The target is the crossover junction endodeoxyribonuclease RusA from Nocardiopsaceae.

Target sequence: MTTPTTGRTVIVTLPPKLPLLSSNQRPHWATKARRTRLIRDTAAWTTRALREAPMQRAVVTAVVHPKTNRQFDPDNYHPTAKAALDGVVDAGLLPDDDKRHVIRTSYEAGPKTPEGWRFELRIEEVA

Starting nanobody, numbered sequentially along the chain: EVQLVESGGGVVQPGGSLRLSCAASGSVTLGHFAYWYRQAAGIERELIATILYDGIPKYVDSVKGRFTISRDNSENTMYLQMNSLRAEDTGLYYCAAIGIEGDELVKYWGQGTLVTVSS

The predicted pose of the binder on its target:
């Protein structure tokens, strides 16, 4: 009997006021490094609090919630997604974020959140 | 300066109820990264409930169905409703939050509120 674990989905939602990284911004390298670490550590804490069992392989969707309904490109948040996924790995939900474990990463715009821009990772286990 | 203040602890008989509160001051938003822990004498602090930005609570099995975490964002206050209390629920209850100060992640703890369940 084969019981693939398809369909388990873990949502790692990052808090407001987290300074996100977008590829259309040009911060000083030291600021970028600090924000990268902050996003990573925050994602690690969030993931640990979920208490989900580890998975071996996943498809990841980065969901970016704008403050308004203005059109934007969620793909520009790939630096945030990379840092957040590093935190997910730090927390032990996935062994690594390389292609053998994270099969693909996709980007979507989510519903607006009037209190400000938000970011989450939707992590879907794959057999 | 961020301060977390728990209240609502006390002495209660088995089967009773208590409602704990955790009020925050400063820049920390409890409804985003907020936790309840408890610590019985002689053992390590145990995470028992969380409520994160998405509003979905998580509980350890030992309190599921008996405890309810909630929040009031307008008052920056988090609550733990504890029903059907048992002797093993006795302990010091802490709220905790994670905040962002400048570019750093900072963990905050309250001083705790004592819950005693005695027959």

Nothing here has been measured; every structure and outcome is a prediction.

For H32F/K58R, the predicted outcome is a gain of affinity. In the binder's CDR1, H32 only grazes target P15, whereas F32 rests on P16, a natural pairing of aromatic ring and proline. In CDR2, R58 turns a glancing contact with target L50 into packing and a backbone hydrogen bond. Either mutation could be responsible, and both enter the parent sequence, the best so far and the base for further designs.

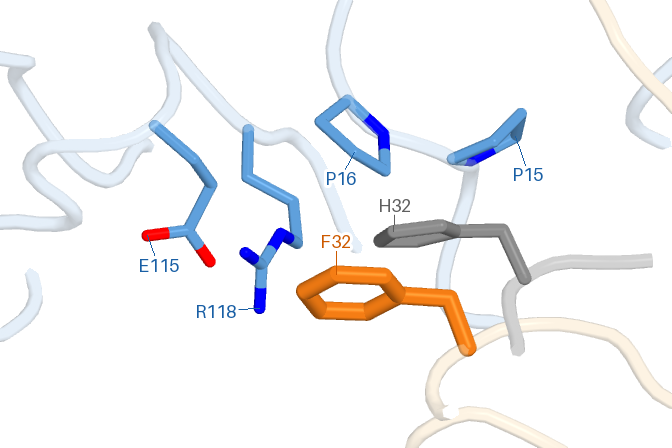
H32F near target P15 and P16, with the old side chain gray, the new one orange and target residues blue. The close-ups each come from a single predicted structure, whose polar contacts are dashed; a bond that most other predictions lack is treated as absent in the text.

Swapping in F33H/E104S is expected to weaken binding. H33 gains a hydrogen bond to target T46 but gives up phenylalanine's contact with P15, and binder F32 leaves target P16. Position 104 skims target L38 either way, so lost nonpolar packing seems the likelier cause. The parent stays.

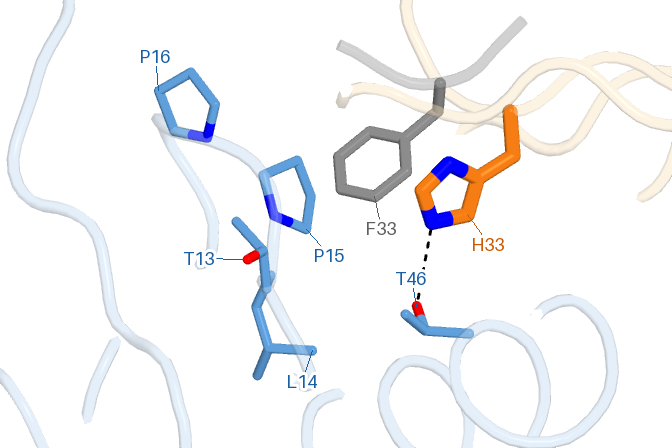
F33H beside target P15, P16 and T46.

The modelled interaction of the F32M/R58I variant loses strength against the parent. It removes both the ring on target P16 and the hydrogen bond donor to target L50. No reliable bound structure emerges to show which matters more, and the pair is dropped.

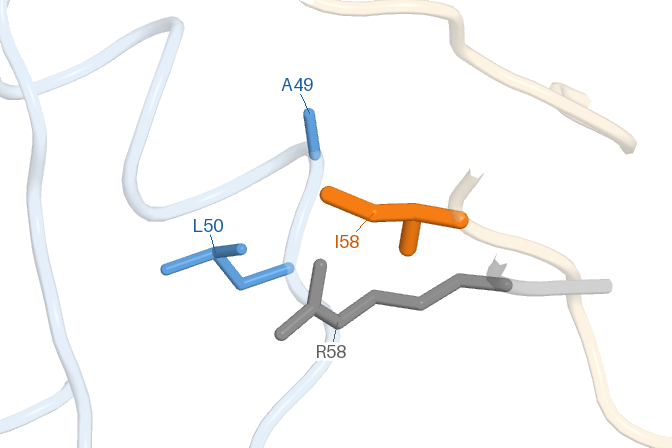
R58I beside target A49 and L50.

The L52N/G102H variant roughly keeps its predicted affinity. N52 abandons leucine's contacts with target A49 and L50, while H102 only brushes target R34. The binder shifts, bringing F32 onto target L18 and T42 and F33 onto target W45, which may offset the losses. Without a gain, the parent is unchanged.

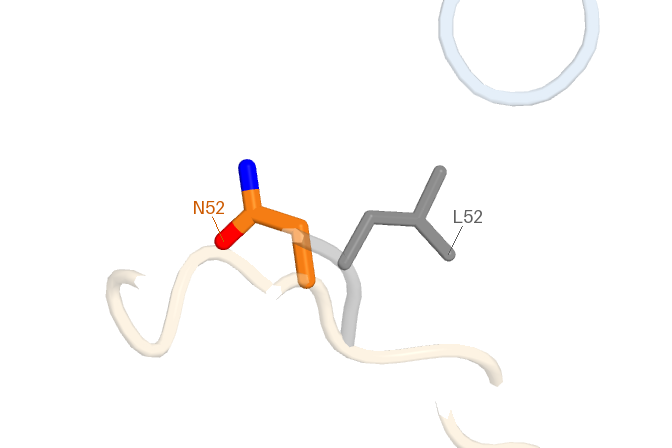
L52N, with the old binder overlaid on the new pose.

Given S27I/F32G/L52G/Y59S, the model expects greatly diminished binding and cannot place the binder with confidence. The glycines strip away side chains that covered target P16, A49 and L50, and may loosen the loops. Binder S27 and Y59 had little contact to lose, though their replacements could also contribute. All four are discarded.

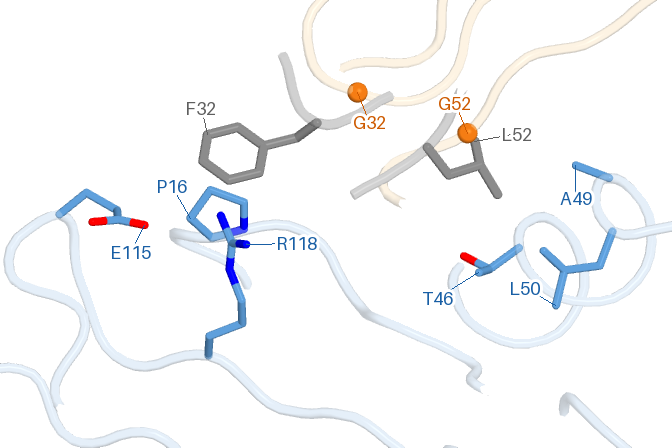
F32G and L52G with target P16, T46, A49 and L50.

For D103Y/L105Q, the prediction is a large loss of affinity, again without a dependable pose. In the parent, D103 forms a salt bridge with target R34, and L105 lies against target L38. Removing the charge and making the leucine polar plausibly undoes CDR3's hold on this helix, so neither is kept.

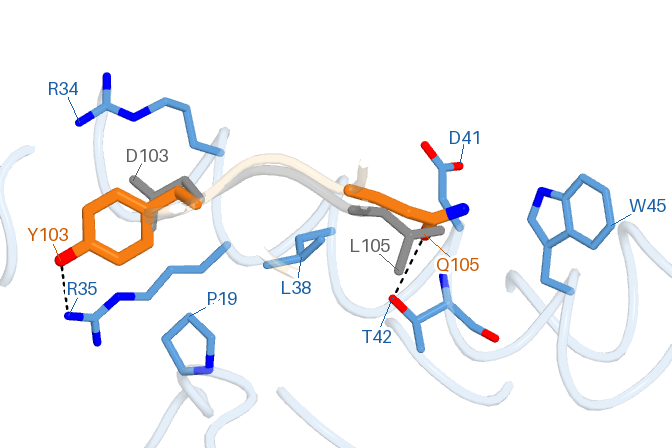
D103Y and L105Q with target R34, R35, L38 and D41.

Introducing S27Q/L52E is predicted to leave a much weaker binder, with no trustworthy pose, and the design is set aside. Binder S27 had no steady contact, while L52 sat on target A49 and L50. Since neutral asparagine was tolerated at 52, the trouble may be a charge against that nonpolar patch.

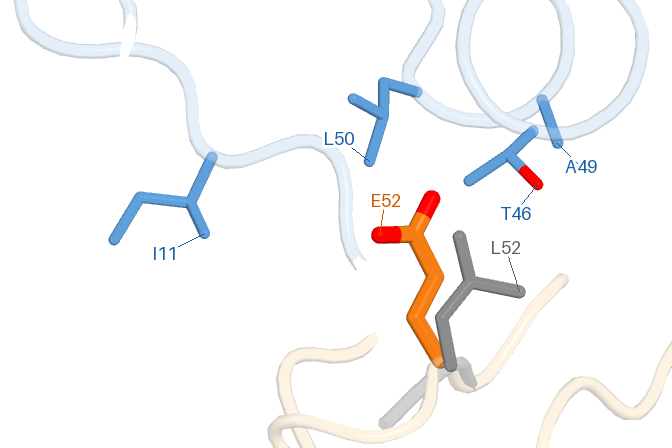
L52E overlaid on the earlier design's pose, near target T46, A49 and L50.

The computed interaction of P57T/D103E gains strength over the parent. T57, like the proline before it, makes no steady contact. Where D103 paired only with target R34, the longer E103 bridges both R34 and R35 and touches P19. Binder R58 also picks up a salt bridge to target E52. Glutamate's reach is a plausible explanation, and both mutations carry forward.

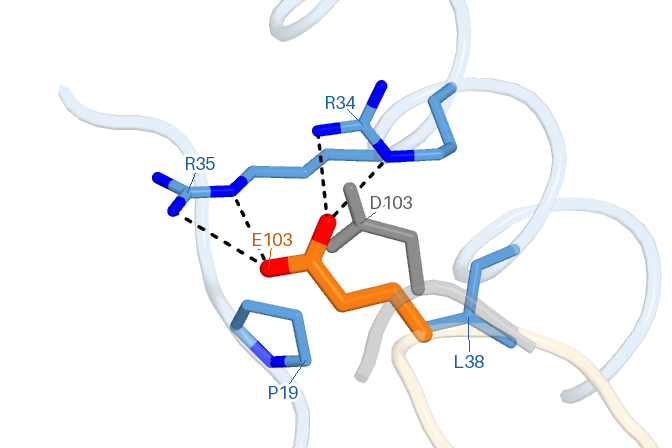
D103E among target P19, R34, R35 and L38.

The G31D variant holds about the same predicted affinity. Glycine had no steady contact and aspartate merely grazes target K17, apparently too loosely for the opposite charges to help. It is not adopted.

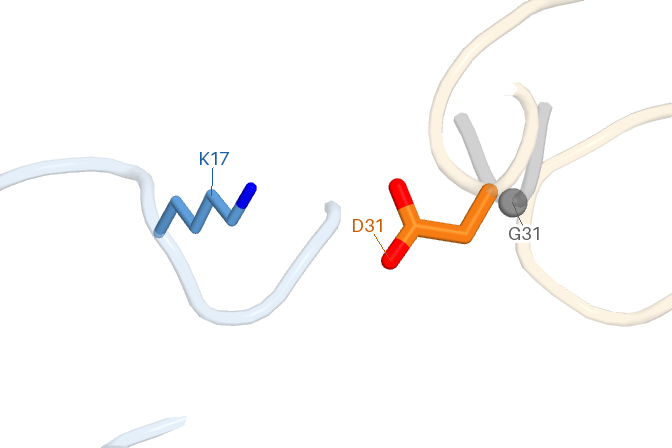
G31D near target K17.

With R58F/E104M, the model expects diminished binding. F58 still lies against target R51, but it cannot supply arginine's hydrogen bond to the L50 backbone or its salt bridge to E52. Position 104 remains at the fringe of target L38, which points to those lost polar contacts as the cost. The parent stands.

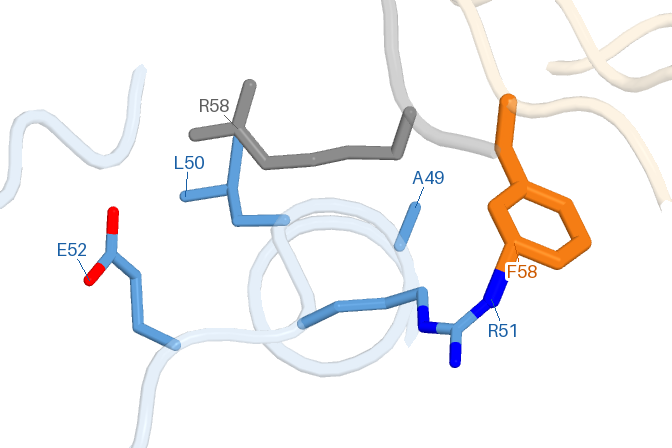
R58F beside target L50, R51 and E52.

For F32E/I98L, the predicted result is a steep drop in affinity. L98 meets target W45 as isoleucine did. At 32, a ring on target P15 gives way to an acid against P16, and neighbouring binder F33 loses target T42 and T46. A charge probably suits these prolines poorly, although the two mutations are not separated. Both are rejected.

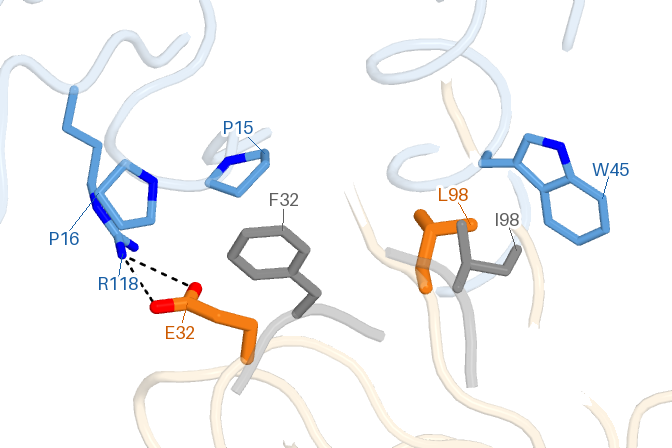
F32E and I98L with target P15, P16 and W45.

Swapping in G31D/Y53H/G102D/E104R is expected to make a stronger binder. Y53 lay against target P15, P16 and R118; the smaller H53 settles along target T13 to P15 and hydrogen bonds to the T13 backbone and R118. The other three new side chains only skim the target. Histidine looks the likeliest contributor, and all four join the parent sequence.

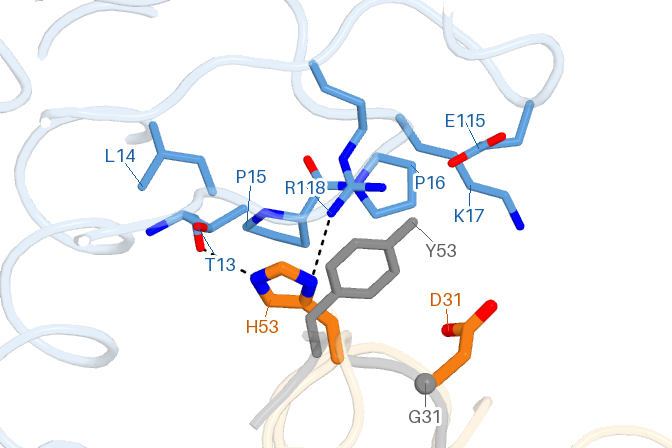
Y53H and G31D with target T13, P15, K17 and R118.

The modelled interaction of E103D loses strength against the parent. Aspartate keeps the salt bridges to target R34 and R35 but no longer packs against P19 or R35. This single mutation suggests that glutamate's extra methylene adds something beyond charge, and E103 stays.

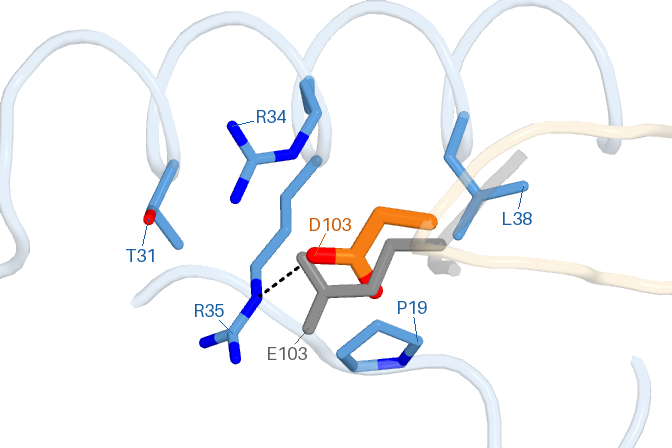
E103D with target P19, R34 and R35.

The E103Y/R104L variant loses predicted affinity. Tyrosine preserves the packing against target P19, R34 and R35 but forfeits both salt bridges, while position 104 gives up only faint contacts. Packing alone seems insufficient beside these arginines, and the parent is retained.

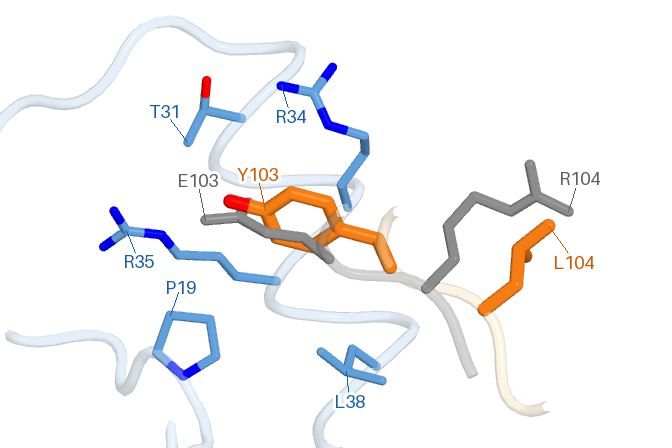
E103Y and R104L near target P19, R34, R35 and L38.

Given F33I, the model expects greatly improved binding. Phenylalanine touched target T42, W45 and T46, whereas isoleucine sits against W45 and A49, one helical turn apart. Binder R58 also regains its salt bridge to target E52, which the parent had lost. A compact, branched side chain may let the binder seat better on this helix. I33 enters the parent sequence.

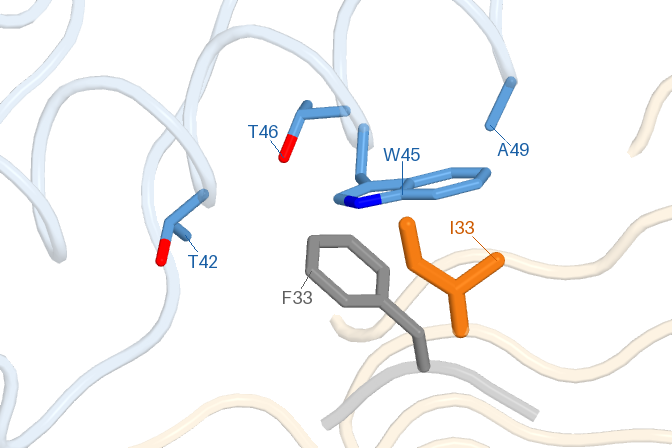
F33I against target T42, W45, T46 and A49.

For I33Y/T50W/R58L/I100M, the computed outcome is a large loss of affinity. Y33 trades packing on target W45 and A49 for a hydrogen bond to T46, and L58 loses arginine's links to target L50 and E52. Binder W50 adds a hydrogen bond to the target A49 backbone, but its bulk may explain why binder L52 leaves that patch. M100 moves from target P15 to L38. The blame cannot be divided, and none is kept.

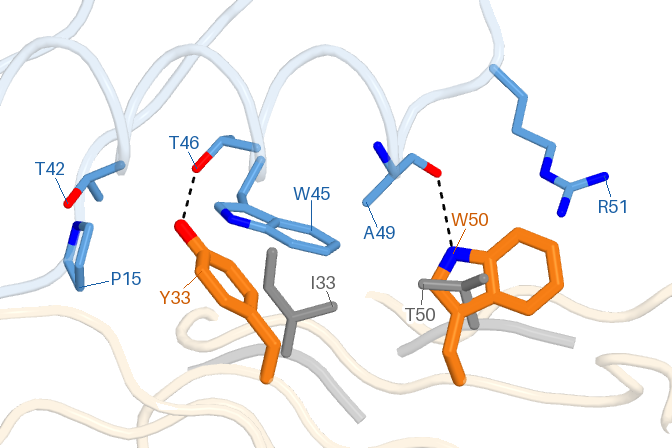
I33Y and T50W with target W45, T46, A49 and R51.

Putting in H53Y is predicted to weaken the binder. Tyrosine touches more of the target and hydrogen bonds to its L14 backbone and R118, but loses histidine's bond to the T13 backbone. The contacts alone do not explain the drop. H53 remains.

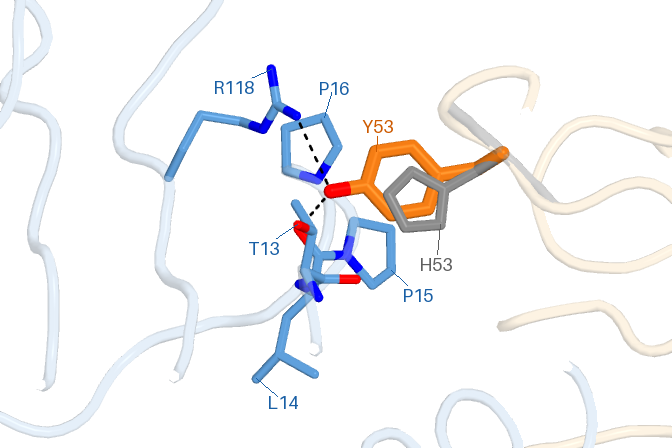
H53Y along target T13 to P16, with R118.

The modelled interaction of I33M/L52I is far weaker than the parent's. M33 keeps target W45 but exchanges A49 for T46, and I52 only brushes target A49 and L50, where leucine packed. Binder R58 also loses its salt bridge. Both mutations loosen contact with target A49, a plausible shared cause, and both are dropped.

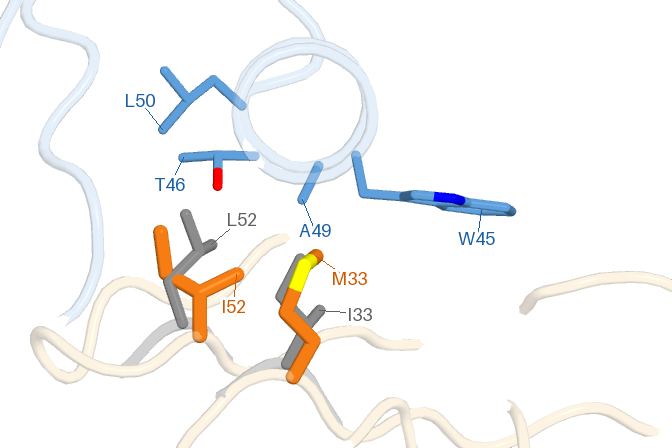
I33M and L52I with target W45, T46, A49 and L50.

The best design is therefore the one produced by F33I. It carries G31D/H32F/F33I/Y53H/P57T/K58R/G102D/D103E/E104R and is predicted to bind far better than the start, with a confidently modelled interface.

Final sequence: EVQLVESGGGVVQPGGSLRLSCAASGSVTLDFIAYWYRQAAGIERELIATILHDGITRYVDSVKGRFTISRDNSENTMYLQMNSLRAEDTGLYYCAAIGIEDERLVKYWGQGTLVTVSS

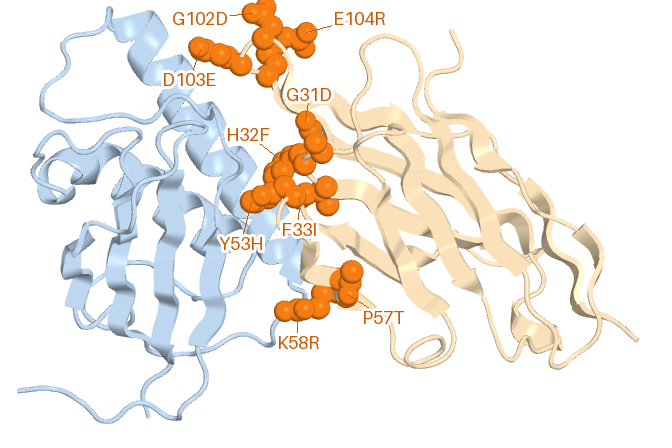
The final complex, with the target pale blue, the binder pale orange and side chains that differ from the start as orange spheres.

The predictions favor a nonpolar centre covering target P15, W45, A49 and L50. Isoleucine at binder position 33 gives the clearest single gain, supported by an aromatic F32 and by L52, I56 and I98. Along the same target helix, binder L105 covers L38.

Around that centre, they favor specific polar partners: histidine at 53 for the target T13 backbone, arginine at 58 for the target L50 backbone and E52, and glutamate at 103 for target R34 and R35. Single reversions support H53 over tyrosine and E103 over aspartate. Binder positions 31, 57, 102 and 104 make little direct contact.

The changes to avoid, mostly inferred from combined mutations, are acids or glycine at 32 and 52, polar rings at 33, nonpolar replacements for R58 and loss of the charge at 103. Extra contacts do not guarantee better predicted binding: at both 33 and 53, a smaller side chain outperforms the larger aromatic one it replaces.